# Tuning a minibinder against a Bacteroidota thiol-disulfide isomerase

The target, a thiol-disulfide isomerase from Bacteroidota: MKLLFIALFGLFATSLNWMGDFSQAQELAKANHKQILINFSGSDWCGPCIRLRKEILESENFEGYASNNLLLVRADFPRQQKNQLSKAQVKLNEALAERYNKEGKFPYTVLVDENGKVLKAWDGFPDESPEAFVAEIDRLKK

The starting design, a 76-residue minibinder: EPVPDDPAAAKAYASERRRRFVEILYRAKREGPSEADLAELWRLHDELKEVEERHPELFAKQGSPADVMEFRIRSL

Predicted structure:
Amino acid sequence: MKLLFIALFGLFATSLNWMGDFSQAQELAKANHKQILINFSGSDWCGPCIRLRKEILESENFEGYASNNLLLVRADFPRQQKNQLSKAQVKLNEALAERYNKEGKFPYTVLVDENGKVLKAWDGFPDESPEAFVAEIDRLKK
Amino acid sequence: EPVPDDPAAAKAYASERRRRFVEILYRAKREGPSEADLAELWRLHDELKEVEERHPELFAKQGSPADVMEFRIRSL
């Protein structure tokens, strides 16, 4: 009788929870003493936003770090009608942009503490390795 | 004034216009846009679009500021 070792690795790959509600993320950040990373994106029109997502935010380095160390908020501003968000989500995204991205920069990424104080902002594609991006965030940990 | 040929001057030219756009935009959101506000917002959009066409490398790491400006004007 041959033993079959079935490795179920990869079927349950870690997937980050990008939240749409900053107030909920802030409640969790306070309860768990975590920082919040906010990403302003144009998912269906902004080439550098898509690059940032694929090359850095979906990298193994970032996902491994973020899963235990960050609350994640995405404010997306899609242009295509098929991708439009609910009115409630659009209102949340616009309010968050008025607070942290008044100039309407895309991509724009902001690290805040649990009280919403800005620790660092990245204007545009950061042009850093995933490792360097994570290391910079970790140095700002308090 | 015309878009500067020098890239550093063009960057400053664009930054000044983005700042002015934000100032007018948020006043218009608070108070409602006037016809004069809309005209100035579209003029700033057109000036930024010309900077992007003449100096595309200044914007290689970001989404088009003129496209963002257009979306924001149409959302007023």
């Amino acid at each position: 009788m041959k033993l079959l070792f079935i490795a179920l690795f990869g079927l349950f790959a870690t997937s980050l929870n990008w939240m749409g509600d900053f107030s909920q993320a802030q409640e969790l950040a306070k309860a768990n003493h975590k920082q919040i990373l906010i990403n302003f994106s144009g998912s269906d029109w902004c080439g550098p936003c898509i690059r940032l997502r694929k090359e850095i935010l979906e990298s193994e380095n970032f996902e491994g770090y973020a899963s235990n160390n960050l609350l994640l908020v995405r404010a997306d501003f899609p242009r295509q009608q098929k991708n439009q968000l609910s009115k409630a989500q659009v209102k949340l995204n616009e309010a968050l942009a008025e607070r942290y991205n008044k100039e309407g920069k895309f991509p724009y990424t902001v690290l805040v503490d649990e009280n919403g104080k800005v620790l660092k902002a990245w204007d545009g594609f950061p042009d850093e390795s995933p490792e360097a991006f994570v290391a910079e965030i970790d140095r700002l940990k308090k | 004034e015309p878009v500067p040929d020098d890239p550093a001057a063009a960057k400053a030219y664009a930054s000044e216009r983005r700042r002015r756009f934000v100032e007018i935009l948020y006043r218009a959101k608070r108070e409602g846009p006037s016809e004069a506000d809309l005209a100035e917002l579209w003029r700033l959009h057109d000036e930024l679009k010309e900077v992007e066409e003449r100096h595309p490398e200044l914007f290689a790491k970001q989404g088009s500021p003129a496209d963002v400006m257009e979306f924001r004007i149409r959302s007023l």

The site on the target was mostly loop, including W45, C46, R79, the stretch from K102 to P107 and the segment from D123 to D127, with a helix carrying E94 and E98 alongside. The binder met it with helix 1, helix 3 and the loop leading into helix 3. Each mutant was built on the best design so far, the baseline, and compared with it. All structures and outcomes here were computed, and none has been checked by experiment.

## Q62F

In the binder's loop, Q62 only grazed the target's P48, F106 and P107. Per the model, Q62F probably enhanced recognition of the target, and it became the baseline. The phenylalanine lay against the target's K105, D123 and G124, so the gain may have come from engaging a patch that glutamine had missed.

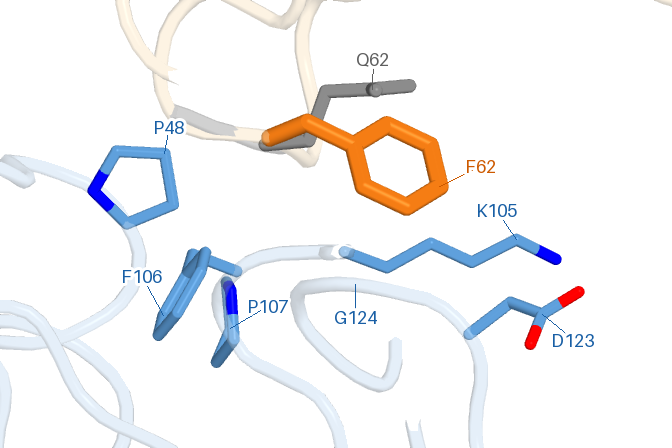
Q62F with target residues K105, F106, D123 and G124; the old side chain is gray, the new one orange and the target's residues blue. In every panel, a dashed line is a polar contact in that particular model; the text counts only contacts that most of the models share.

## K61E

Next door, the binder's K61 rested on the target's G124 and F125 and made a backbone-to-backbone hydrogen bond with F125. The predicted verdict on K61E was destabilizing for binding, and it was dropped. Glutamate kept the F125 contacts but lost G124. It also brought negative charge toward the target's D123 and D127, a plausible source of repulsion.

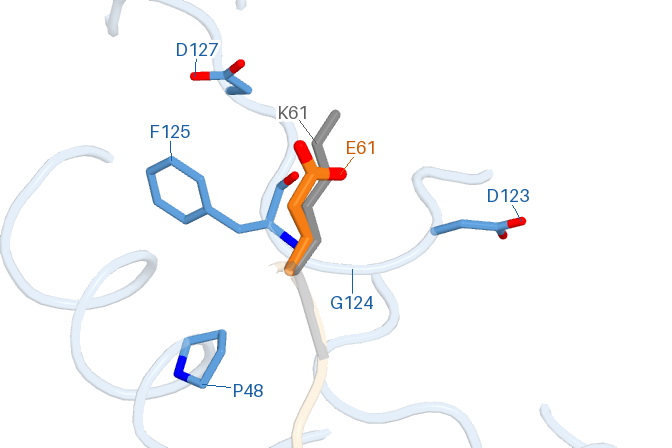
K61E with target residues D123, G124, F125 and D127.

## R72I

From the binder's helix 3, R72 hydrogen-bonded to the backbone of the target's K102. With R72I, predicted association was strongly disfavored relative to the baseline, so arginine stayed. Isoleucine found no lasting contact, and the binder's V68 lost touch with the target's G104. A short hydrocarbon side chain presumably could not replace arginine's reach or its hydrogen-bond donors.

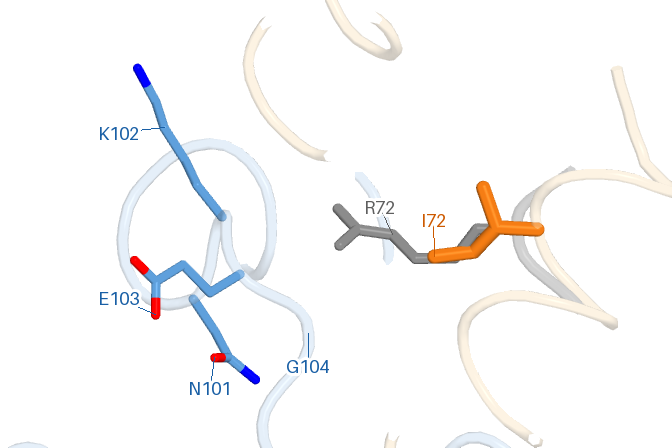
R72I with target residues K102, E103 and G104.

## Y26D

On helix 1, the binder's Y26 leaned against the target's E98 and K102. The Y26D mutant fell far short of the baseline in the model and was discarded. Aspartate gave up the ring's packing and placed a negative charge close to E98, and both effects probably hurt.

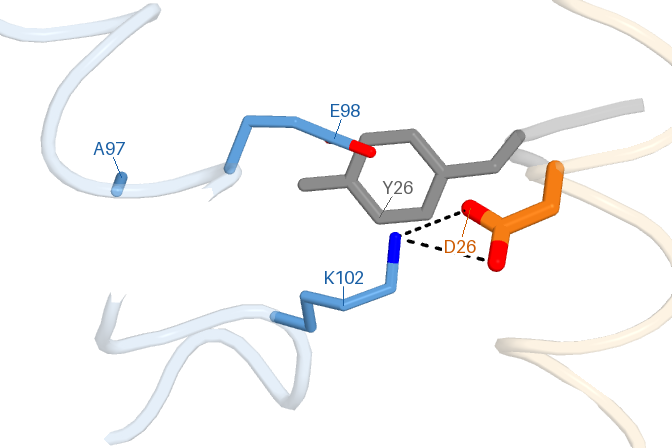
Y26D with target residues A97, E98 and K102.

## R18L/V68I

The binder's R18, on helix 1, brushed the target's E103, G104 and K105, while V68, on helix 3, sat against W45, G104 and F106. As a result of R18L/V68I, predicted affinity decreased, and neither substitution was kept.

L18 made contact with E103, and I68 held W45 and F106 but not G104. The salt bridge from the binder's D67 to the target's R79 also disappeared. The larger isoleucine may have nudged helix 3, but the cost could not be assigned to either substitution alone.

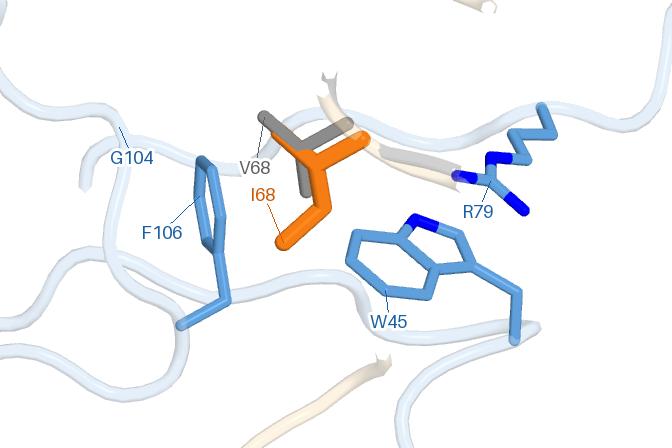
V68I with target residues W45, R79, G104 and F106.

## G63A

G63, in the binder's loop, made a backbone-to-backbone hydrogen bond with the target's F106. According to the model, G63A probably improved recognition, and it joined Q62F in the baseline. Alanine preserved the bond and added packing against the target's W45 and C46. Its methyl group likely filled a small hydrophobic gap, and it may also have stiffened the loop.

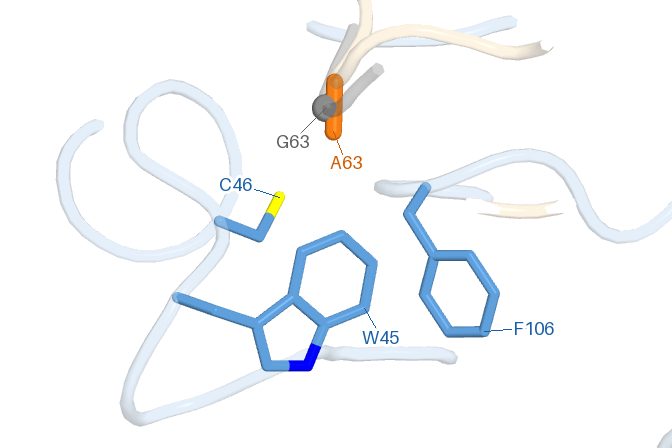
G63A with target residues W45, C46 and F106.

## V22F/F71Y

The binder's V22, on helix 1, touched the target's K102 and E103, and F71, on helix 3, lay against R79. The computed verdict on V22F/F71Y was stabilizing for binding, and both were carried forward.

F22 covered E103 and G104, while Y71 stayed on R79. The binder's S15 gained a hydrogen bond to E103, and R18 now leaned on that residue and bonded to its backbone. In exchange, Y26 and R72 lost their contacts with the target's K102, and V68 lost G104. Helix 1 seemed to have resettled around E103, although neither substitution could claim the gain alone.

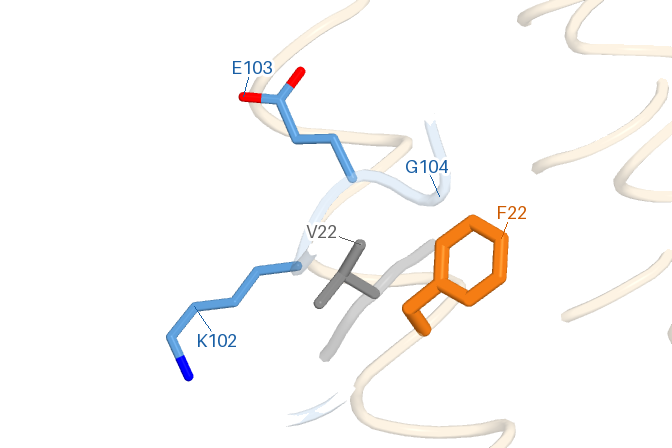
V22F with target residues K102, E103 and G104.

## F22L

The binder's new F22 spanned the target's E103 and G104. For the mutant carrying F22L, modelled association was heavily disfavored, and phenylalanine was retained.

Leucine touched only E103, and the binder's S15, R18 and R19 each lost a contact with that residue. New contacts from Y26 to the target's K102 backbone and from A63 to F106 evidently did not compensate. Leucine may have been too short, or the wrong shape, to reach G104 and keep helix 1 seated.

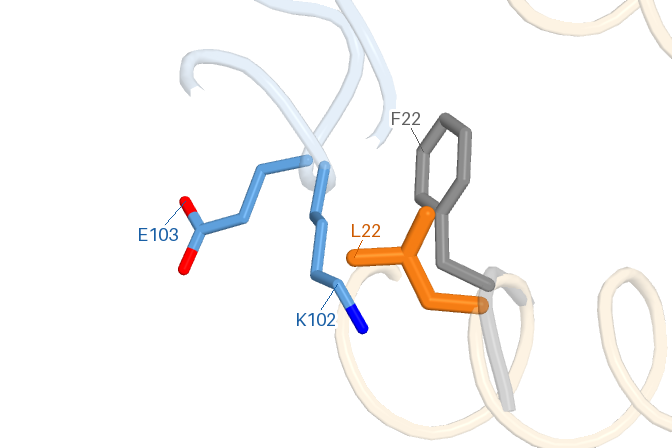
F22L with target residues K102 and E103, the old binder laid onto the new pose.

## F62N

Back in the loop, the binder's F62 lay across the target's K105, D123 and G124. F62N was predicted to perform like the baseline, which kept its phenylalanine. Asparagine traded the packing for a hydrogen bond to D123. A ring was apparently optional here: both residues engaged D123, which the original glutamine had not.

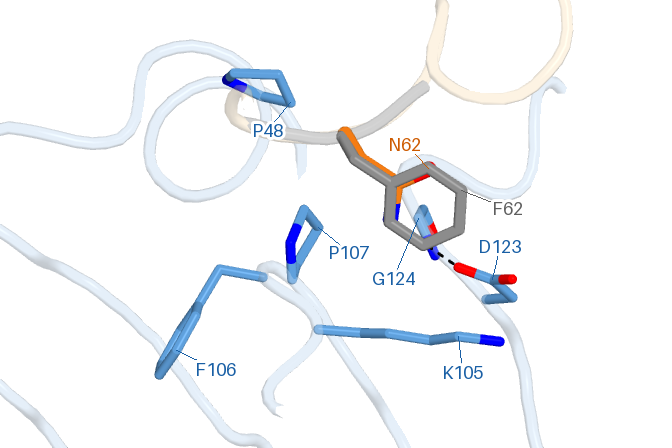
F62N with target residues K105, D123 and G124.

## R19W

R19, on the binder's helix 1, pressed against the target's E103 and formed a salt bridge with it. After R19W, predicted affinity held, and the baseline was unchanged. Tryptophan lay against K102 and E103, so broader packing may have offset the lost charge pair.

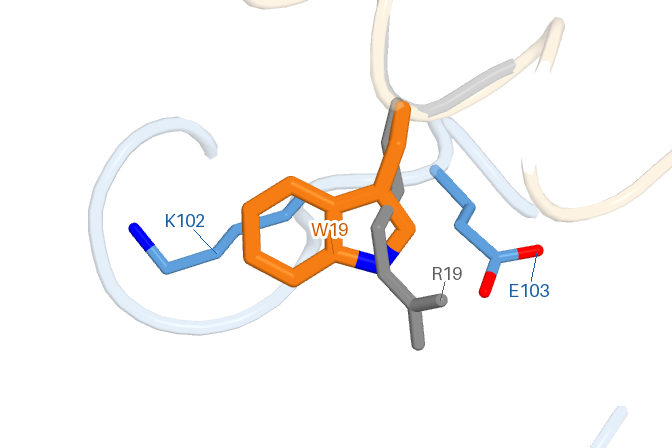
R19W with target residues K102 and E103.

## F22M

This mutant also replaced the binder's F22, the ring covering the target's E103 and G104. Per the model, F22M probably left recognition intact, and it was not adopted.

Methionine reached K102, E103 and G104. The binder's Y26 also gained a hydrogen bond to the target's E94 backbone, and K61 touched D127. Phenylalanine and methionine both reached G104 where leucine did not, suggesting that reach mattered more than aromaticity.

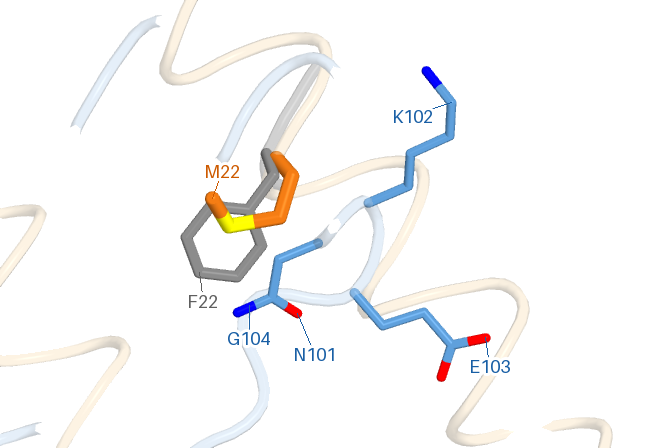
F22M with target residues K102, E103 and G104.

## D67Q

On helix 3, the binder's D67 formed a salt bridge with the target's R79. The predicted verdict on D67Q was neutral for binding, and aspartate stayed. Glutamine hardly met R79, so the bridge probably contributed little, as is common for charge pairs exposed to water.

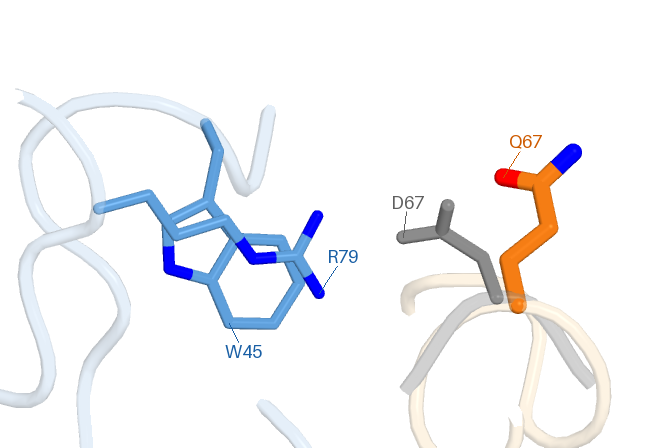
D67Q with target residues W45 and R79.

## Y71W

One turn along, the binder's Y71 rested on the target's R79. With Y71W, computed association was on par with the baseline, which kept tyrosine. Tryptophan extended to the target's W45 and F77 while holding R79. The contacts did not explain why this wider footprint brought no gain.

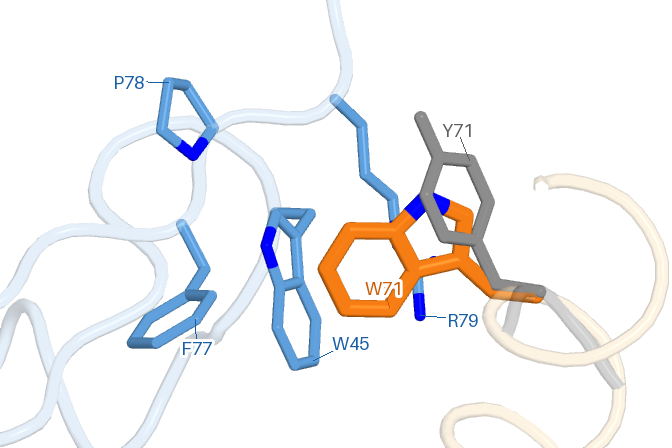
Y71W with target residues W45, F77 and R79.

## R19Y

This substitution again removed the binder's R19, with its packing and salt bridge to the target's E103. In the model, R19Y performed about as well as the baseline and was set aside. Tyrosine touched K102 instead. Together with R19W, this suggested that the bridge was dispensable, at least with an aromatic replacement.

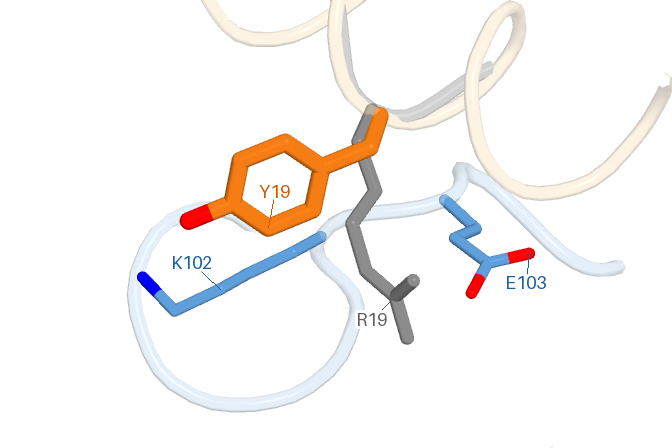
R19Y with target residues K102 and E103.

## F22M/Y71L

The binder's F22 covered the target's E103 and G104, and Y71 lay on R79. With both rings replaced in F22M/Y71L, predicted affinity held steady, and the baseline stood.

M22 again spanned K102 to G104, and L71 touched W45 and R79. The binder's Y26 gained a bond to the target's E94 backbone, while D67 lost its bridge to R79. Since F22M alone had been neutral, position 71 probably did not need a ring either.

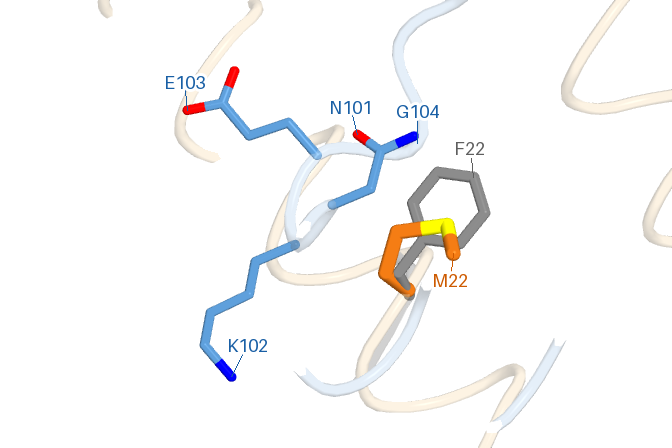
F22M with target residues K102, E103 and G104.

## K61A

The binder's K61 still touched the target's G124 and F125 and bonded to the F125 backbone. The model indicated that K61A probably preserved recognition, and lysine remained. Alanine kept all of those contacts. This position therefore seemed to work largely through its backbone, and the trouble with K61E was more likely the added negative charge than the missing lysine.

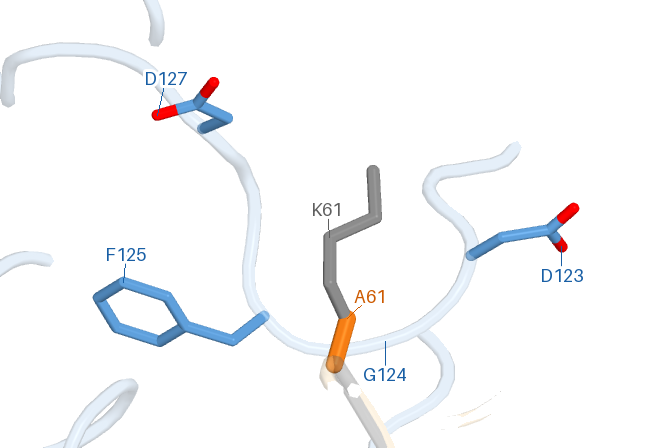
K61A with target residues G124, F125 and D127.

## R30K

R30, on the binder's helix 1, formed a salt bridge with the target's E98. The computed verdict on R30K was neutral, so arginine was kept. Lysine made the same bridge, suggesting that either positive side chain suited this acidic neighbor.

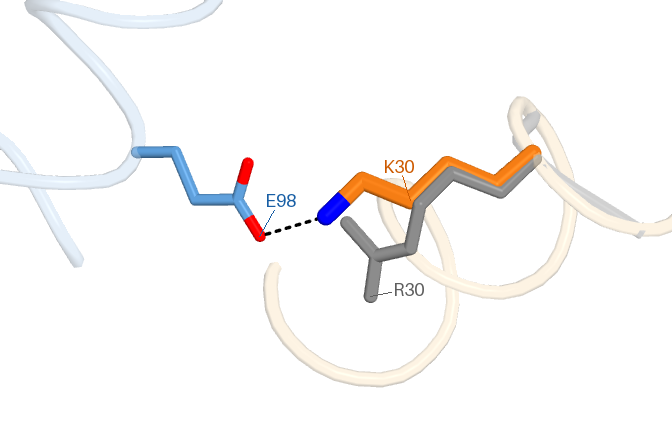
R30K with target residue E98.

## R18S

The binder's R18 lay against the target's E103 and hydrogen-bonded to the backbones of E103 and G104. For R18S, predicted association matched the baseline, and the substitution was not taken up.

Serine touched E103 without those bonds. Elsewhere, the binder's K61 gained contact with the target's D127, and Y26 lost a hydrogen bond to E94. Arginine's bonds apparently added little net benefit.

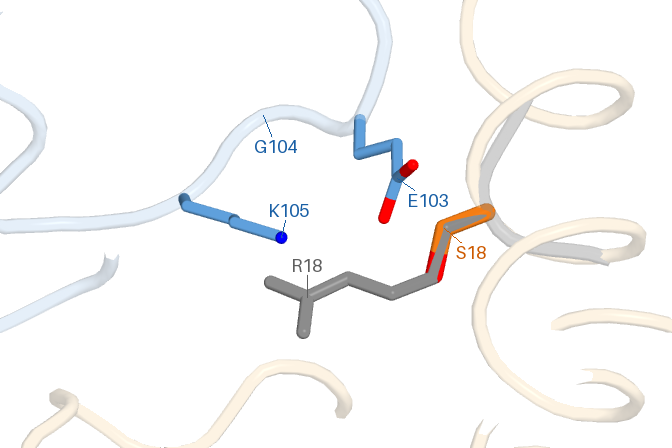
R18S with target residues E103, G104 and K105.

## The final design

The best design carried V22F/Q62F/G63A/F71Y: EPVPDDPAAAKAYASERRRRFFEILYRAKREGPSEADLAELWRLHDELKEVEERHPELFAKFASPADVMEYRIRSL

It was predicted to bind far better than the starting design, with a confidently modelled interface.

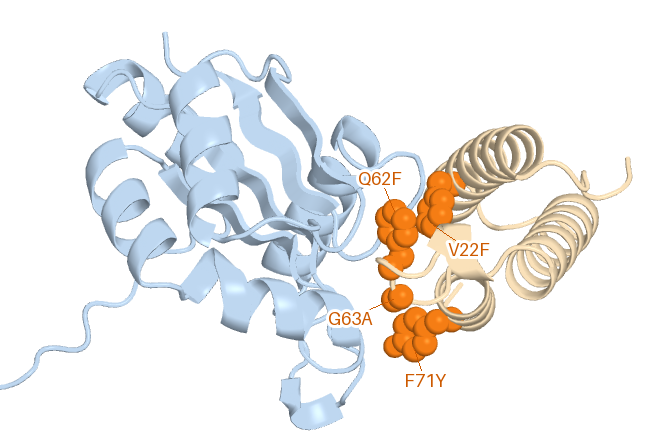
The whole final complex, with the target in pale blue, the binder in pale orange and the side chains that differ from the start as orange spheres.

## What this target wants

In the binder's loop, the predictions favored backbone hydrogen bonds from position 61 to the target's F125 and from position 63 to F106. They preferred alanine to glycine at 63, against W45 and C46, and a side chain at 62 that engaged D123, whether phenylalanine or asparagine.

On helix 1, they favored phenylalanine or methionine at 22, reaching the target's G104, and tyrosine at 26, against E94 and E98. In the final model, those acidic residues also paired with positive binder side chains: K29 and R72 with E94, and R30 with E98. On helix 3, the predictions supported keeping R72 and, less certainly, V68 against the target's W45 and F106.

Binder positions 18, 19, 30, 67 and 71 each accepted alternatives, so a salt bridge or extra contact did not guarantee better predicted binding. The model disfavored acidic residues at 26 and 61, both near acidic parts of the target, along with leucine at 22, isoleucine at 72 and the R18L/V68I pair.